# Side-chain swaps in a minibinder against a PRC-barrel protein

The target is a PRC-barrel domain-containing protein from Nitrosopumilus.

Target sequence: MKNQNKFLGKYWFGQHLIGLNVFDSKGNDCGKIQSLCIDPQIFSISGVMVKQRLSSEYFISASYFEILTDDSLRLNSIPIKPHDKIVDVDGKSVGKVIKINLNSETNKIQSLEIKSRFKSKIIPSDRIVGVGDKITIKD

Starting binder sequence: GAKVKVELDPNSDPDNPRVRIRIEFPDGSAVTFFVPLERIKRASRAELERLMDRIIENAREVGDVDVEEQVRERVEFLRRQ

Backbone model:
Amino acid sequence: MKNQNKFLGKYWFGQHLIGLNVFDSKGNDCGKIQSLCIDPQIFSISGVMVKQRLSSEYFISASYFEILTDDSLRLNSIPIKPHDKIVDVDGKSVGKVIKINLNSETNKIQSLEIKSRFKSKIIPSDRIVGVGDKITIKD
Amino acid sequence: GAKVKVELDPNSDPDNPRVRIRIEFPDGSAVTFFVPLERIKRASRAELERLMDRIIENAREVGDVDVEEQVRERVEFLRRQ
């Protein structure tokens, strides 16, 4: 991914990216691109802001980009999204993602805010052990 | 013309929050810059000017727009808070 600007250079101005559907590595709909994210220090693409219907915008790092076509962006993995279901290692429901907190310098996930029954909790990223149709956390 | 929005990023680390600077271009496209709030608050005058200059230049390169006045006004307002 060090050559992200070269790979996406023809779509640099966002017109070809805004409104494109994003699909994860399993073909699930991740939402539509709202804006192109740029690291101003090195003038390179850091990712995209994506929005699912009836949901808040969230960031998908350029490290997830695999294939860009005229009408879609395909990812190499499954991103954590708002409203994703959280389970424990036994598969028991823990809650749902309400906010994804990112490290301000690296854009990596720092923690998840989740809604669990009657209250919200902060789950540090090191408790995340699996990401798929559900997000699996450990104790 | 282009619209510049500067606000705290609701998805940032609460212990080290960041600012989201979004520039919406006339053609309906948009770009977003993320900058740690601490960099804006603790920067020397020279460092802050360089940061704003880079964002203004990047916006010109991406969308051929002049957002200097808006960027400076909104970043300075945020710094004062």

Nothing here is measured: the structures are predicted, and each effect on binding reflects how a model rates the interface.

## 1. F34Y

The binder's F34, on strand 3, rests against the target's C37, M49 and F59. Swapping it for tyrosine adds only a hydroxyl group.

The variant scores far below the starting design, which remains the incumbent. The model can no longer place the binder with confidence. A likely reason is that this mostly nonpolar pocket has no room for a hydroxyl at the ring's tip.

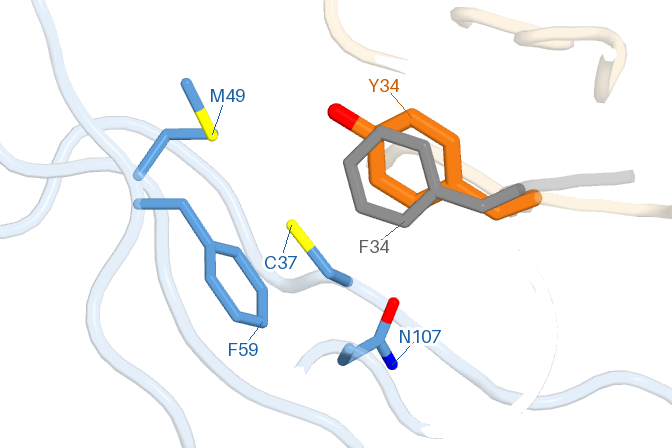
F34Y, with the old side chain in gray, the new one in orange, and the target's C37, M49, F59 and N107 in blue. Throughout, dashed lines are the polar contacts of just the one model drawn; some don't hold up in repeat predictions, and the text doesn't count them.

## 2. E7R

E7, on the binder's first strand, has no consistent contact with the target. Arginine reverses its charge.

The result is a predicted gain, and E7R is carried forward. R7 finds no lasting partner either, so contacts do not explain the result. Longer-range attraction to the target's E57 is one possibility.

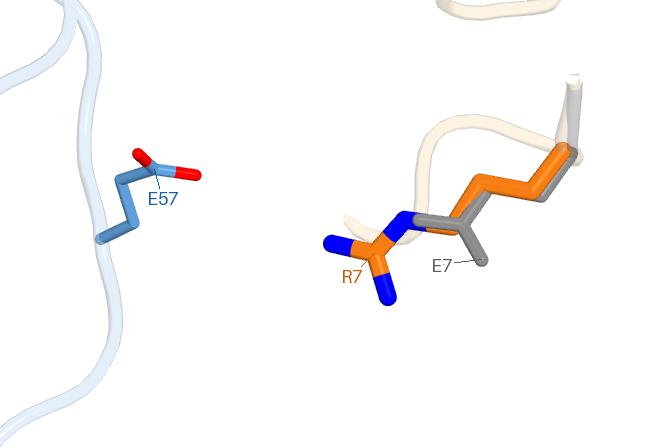
E7R, shown with the target's E57.

## 3. R39L

In helix 1, the binder's R39 forms a salt bridge with the target's E105. Leucine is shorter and uncharged.

By the model, this variant is far less likely to bind than the incumbent. L39 makes no regular target contact, and the binder's F34 loses touch with target M49, although binder R18 gains a hydrogen bond to the backbone of target S104. Removing a positive charge near E105 probably contributes to the loss.

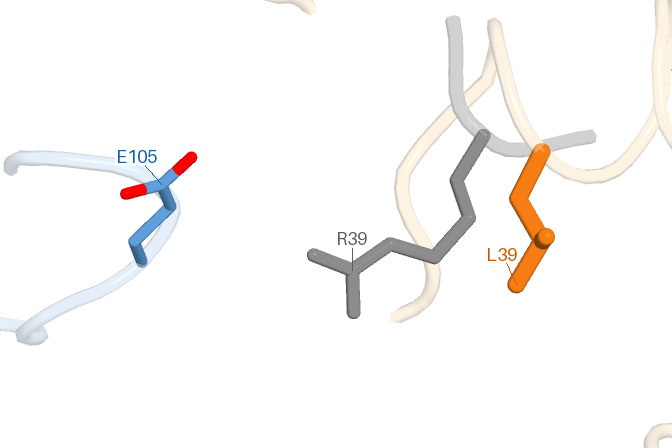
R39L, shown with the target's E105.

## 4. E61R

The binder's E61, in helix 2, lies against the target's F43. This swap replaces its acidic side chain with a longer, basic one.

The variant scores above the incumbent and replaces it, carrying both E7R and E61R. R61 still meets F43, while binder R54 loses its packing against target Q41. With no contact added, the cause is uncertain, but arginine's flat, charged tip may suit an aromatic ring better than a carboxylate does.

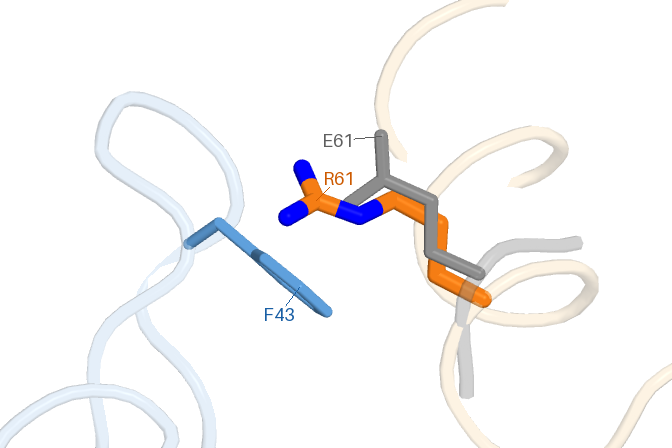
E61R beside the target's F43.

## 5. F34H

Histidine, a smaller and more polar ring, replaces the binder's F34 against the target's C37, M49 and F59.

Predicted binding is about the same, so the incumbent stays. H34 keeps only the contact with C37, which binder T32 now touches too. Set beside the tyrosine result, this suggests that the pocket tolerates some polarity provided the ring is compact.

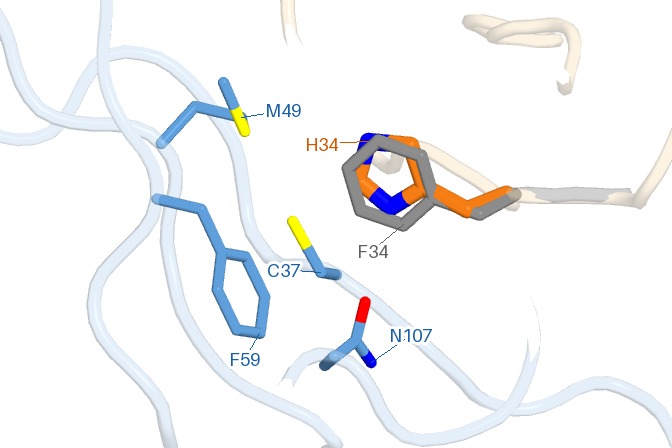
F34H among the target's C37, M49, F59 and N107.

## 6. L78V

L78 sits in the binder's third helix, without a steady partner on the target. Valine shortens it by a carbon.

The variant scores about level with the incumbent and is not kept. V78 also stays clear of the target. Elsewhere, binder R18 gains a hydrogen bond to the backbone of target S104, and binder R54 gains packing and a hydrogen bond with target Q41. Extra modelled contacts need not bring a predicted gain.

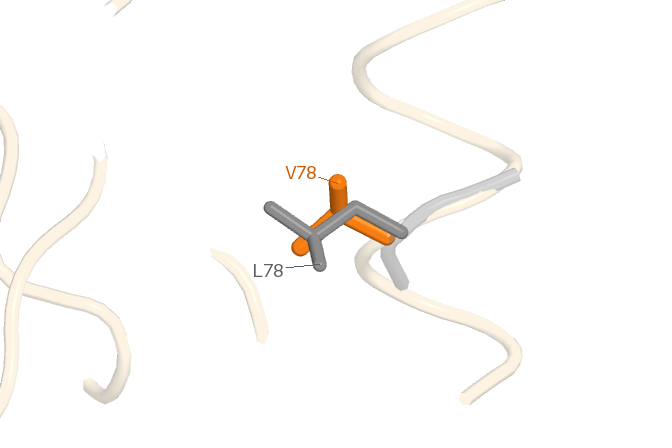
L78V, with no target residue near enough to draw.

## 7. V75I

Also in helix 3, the binder's V75 does not engage the target. Isoleucine adds a carbon while keeping the branched, nonpolar character.

The model sees little difference, and V75 stays. I75 makes no stable target contact, as one might expect of a conservative swap away from the interface.

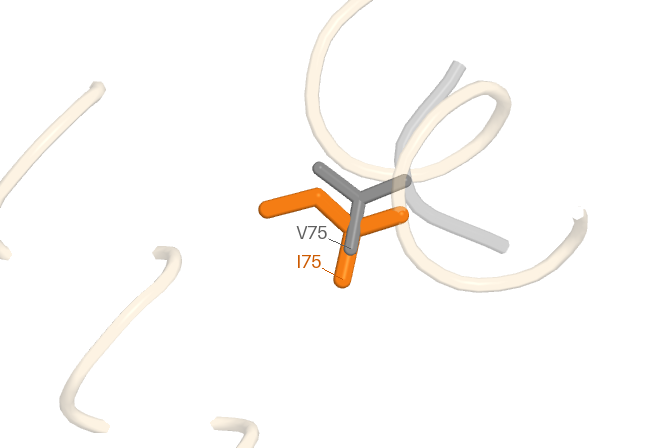
V75I, with no target residue within drawing range.

## 8. P10Y

The binder's loop residue P10 only grazes the target's K99 and N101. Tyrosine puts a large aromatic group in its place.

A large predicted loss follows, and the model settles on no reliable arrangement of the complex. Proline may shape the loop so that binder N11 and D13 can form backbone hydrogen bonds with target L102. Tyrosine's bulk could also interfere.

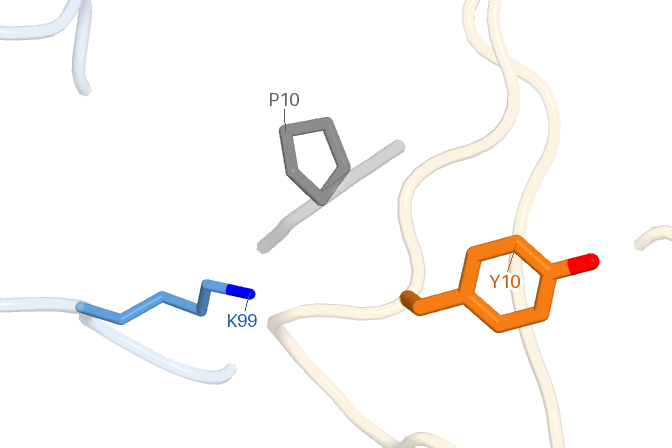
P10Y laid onto the incumbent's pose, with the target's K99.

## 9. P10V and R39W

Two binder residues change together. P10, at the fringe of target K99 and N101, becomes valine. R39, which in the current incumbent just brushes target Q41, becomes tryptophan.

The pair scores far below the incumbent, and its placement is too uncertain to read contacts from. Neither swap can be blamed alone, although the earlier variants at both positions suggest that the loop proline and the positive charge are each worth keeping.

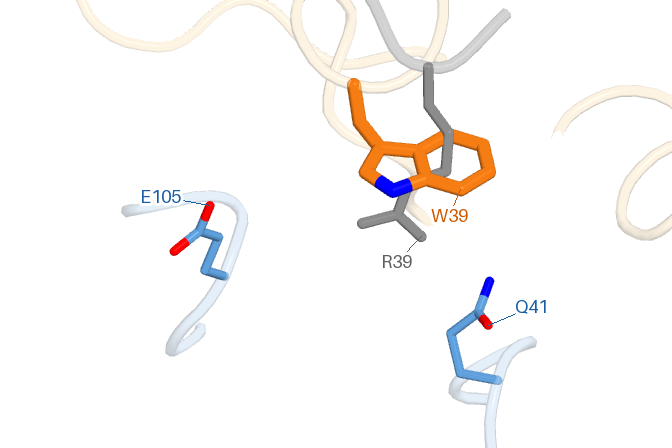
R39W, shown with the target's Q41 and E105.

## 10. F34L

Leucine keeps binder position 34 hydrophobic but removes the ring that meets the target's C37, M49 and F59.

The model finds this variant much less likely to bind. L34 reaches only F59. New contacts from binder S29, L51 and R54 to target I18, P40 and Q41, respectively, do not compensate. Since histidine is tolerated and tyrosine is not, the pocket seems to favor a flat ring no longer than phenylalanine's.

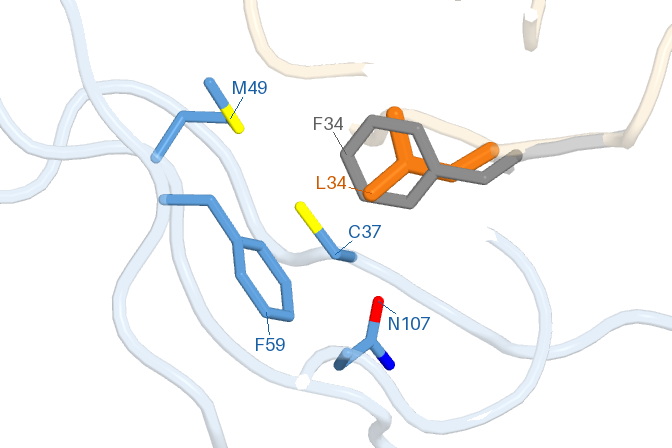
F34L among the target's C37, M49, F59 and N107.

## 11. R18Q

From strand 2, the binder's R18 lies along the target's L102 and S104 and hydrogen bonds to N107. Glutamine can also hydrogen bond, but is shorter and neutral.

The swap brings a large predicted loss, leaving no trustworthy model of the complex. Arginine's length probably lets it lean on this target loop and reach N107 at once, though its charge may matter too.

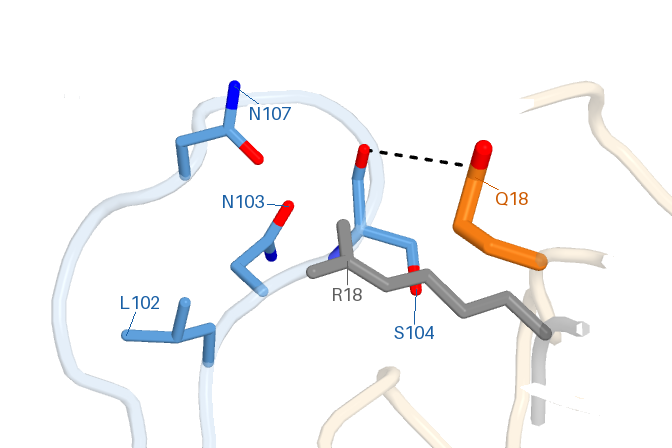
R18Q with the target's L102, N103, S104 and N107.

## 12. R20N and T32G

The binder's R20, on strand 2, forms a salt bridge with target E57. Its T32, on strand 3, hydrogen bonds to target S35 and pairs backbone to backbone with L36 and I38. They become asparagine and glycine, respectively.

This variant falls far below the incumbent, and the model cannot dock it confidently. Asparagine cannot form the salt bridge, and flexible glycine may loosen the paired strand. Either or both could be responsible.

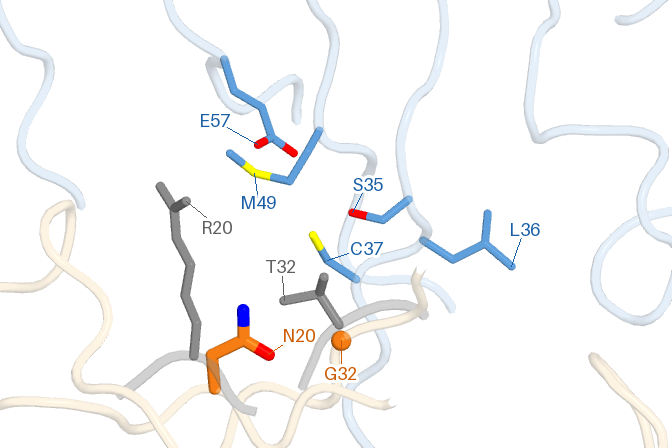
T32G and R20N with the target's S35, L36, C37, M49 and E57.

## 13. V62W

V62, in the binder's second helix, nestles against the target's W12 and F43. Tryptophan is much bulkier.

By the model, the variant is less likely to bind, so valine stays. W62 trades those partners for target L36, I38 and I45, and binder T32 picks up target C37. The large ring apparently has to settle elsewhere, giving up a fit that suits a small hydrophobic side chain.

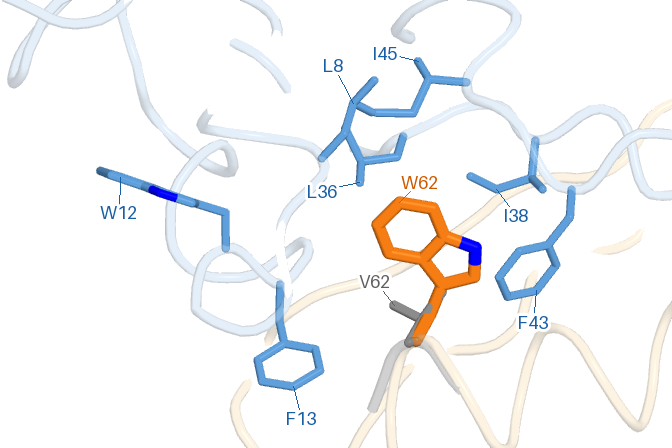
V62W among the target's L8, W12, F13, L36, I38, F43 and I45.

## 14. P36S

The binder's P36, on strand 3, makes only glancing contact with the target's S104 and E105. Serine is more flexible and polar.

The prediction is essentially unchanged, and the incumbent stands. S36 has no persistent target contact, while the backbone of binder D27 gains a hydrogen bond to target Q15. This proline seems to contribute little that serine cannot replace.

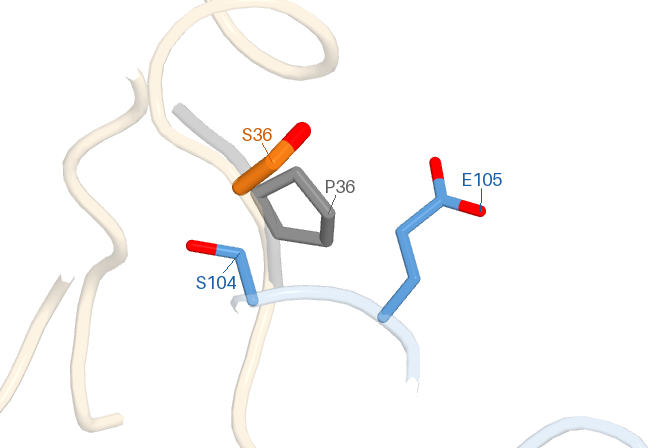
P36S beside the target's S104 and E105.

## 15. T32Y and N58W

Both swaps introduce large aromatic groups. Binder T32 hydrogen bonds to target S35 and the backbone of L36 and I38, while binder N58, in helix 2, touches target F43.

Together they give a large predicted loss. Y32 keeps the backbone pairing, contacts target S35, C37 and M49, and hydrogen bonds to E57. W58 meets target I38 and F43. However, binder R20 and R22 both lose their salt bridges to E57, and binder N11 loses its hydrogen bond to the backbone of target I100. Tyrosine may displace the arginines, but its effect cannot be separated from tryptophan's.

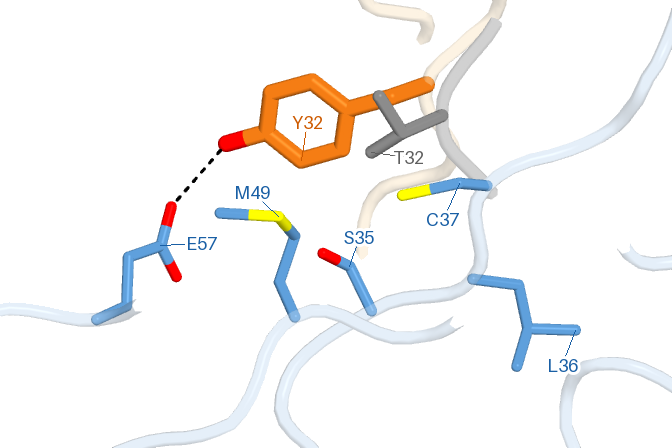
T32Y with the target's S35, L36, C37, M49 and E57.

## 16. E24T and N58S

The binder's E24, on strand 2, has no regular target partner and becomes threonine. Its N58, against target F43, shrinks to serine.

The model rates this variant more likely to bind, and it becomes the incumbent, with E7R and E61R retained. T24 stays off the target, S58 still touches F43, and binder R54 regains packing against target Q41. Serine may let helix 2 seat better, or removing a negative charge may help. Neither swap is tested alone.

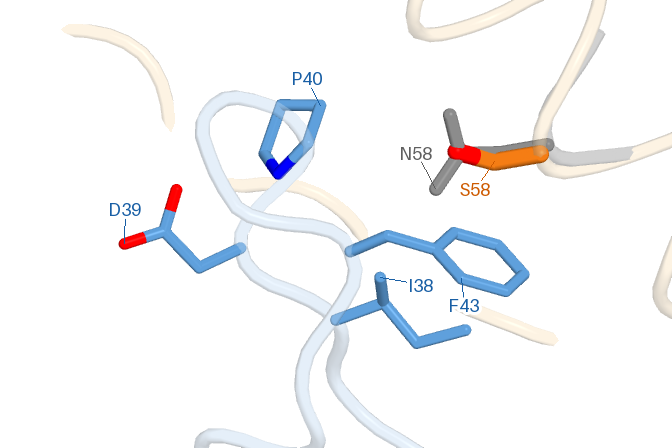
N58S with the target's I38, D39, P40 and F43.

## 17. F34L

Leucine again replaces the binder's F34, this time in the new incumbent, where the ring still contacts target C37, M49 and F59.

The variant scores far below the incumbent. L34 again retains only F59, and binder I55 loses target P40. Added contacts from binder T32 to target C37, and from binder R54 and E57 to target F43, do not offset this. The apparent preference for a compact ring holds in both backgrounds.

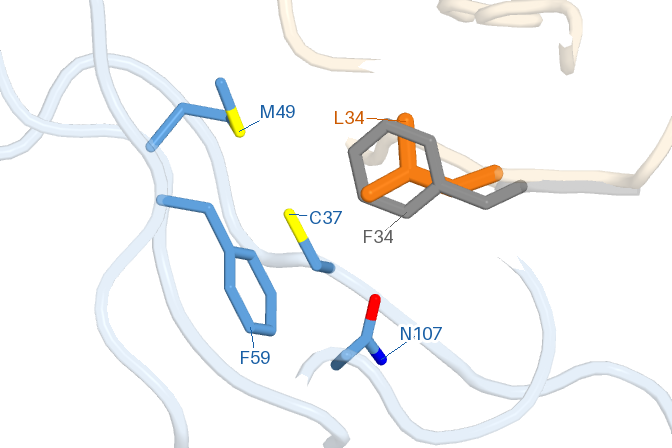
F34L with the target's C37, M49, F59 and N107.

## 18. R61V

The binder's R61 reaches from helix 2 to the target's F43. Valine is short, branched and neutral.

This is a predicted loss, and arginine stays. V61 has no steady hold on the target, and binder I55 slips away from target P40. Glutamate also reaches F43 yet scores below arginine, so both length and charge probably count here.

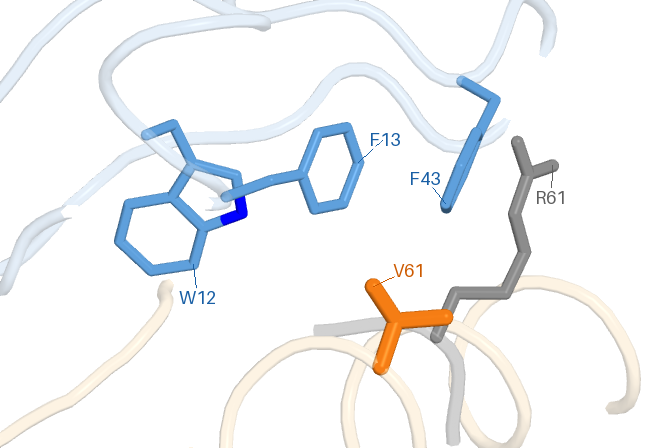
R61V with the target's W12, F13 and F43.

## The final design and what the target favors

The best design is variant 16, carrying E7R, E24T, N58S and E61R. By the model, it is far more likely to bind than the starting design, and its interface is predicted with confidence.

Final binder sequence: GAKVKVRLDPNSDPDNPRVRIRITFPDGSAVTFFVPLERIKRASRAELERLMDRIIESARRVGDVDVEEQVRERVEFLRRQ

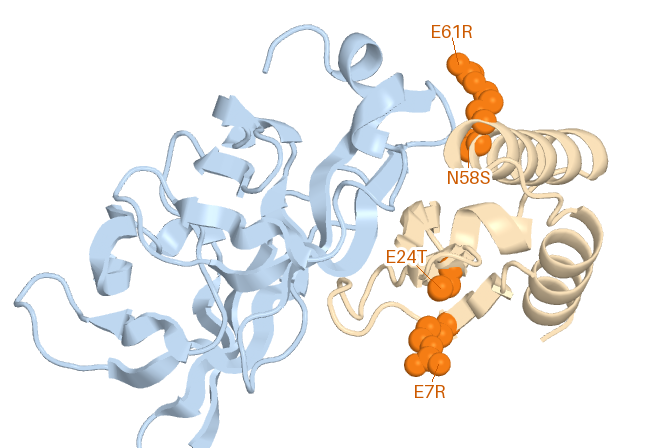
The final complex, with the target in pale blue, the binder in pale orange, and side chains that differ from the start as orange spheres.

The predictions favor a binder whose strand 3 pairs with the backbone of target L36 and I38 through A30 and T32, while binder V31 and F33 cover target I38. Position 34 does best with a compact aromatic ring: phenylalanine fits the pocket of target C37, M49 and F59, and histidine is tolerated.

Around that strand, the model favors keeping the binder's arginines: R18 along target L102, S104 and N107, R20 and R22 at target E57, and R39 in helix 1. It also favors proline at position 10, in the loop that bonds to target L102. On helix 2, the preferred combination is a small S58 and a long, basic R61 against target F43, with a compact V62 against target W12. Every predicted gain removes a binder glutamate, hinting that less negative charge suits this target.

The predictions argue against tyrosine or leucine at 34, tryptophan at 62, and shorter neutral residues at 18, 39 or 61. Glycine or tyrosine at 32 also looks risky, although each appears only alongside another swap. Added bulk is not favored when its new contacts come at the cost of existing salt bridges or packing.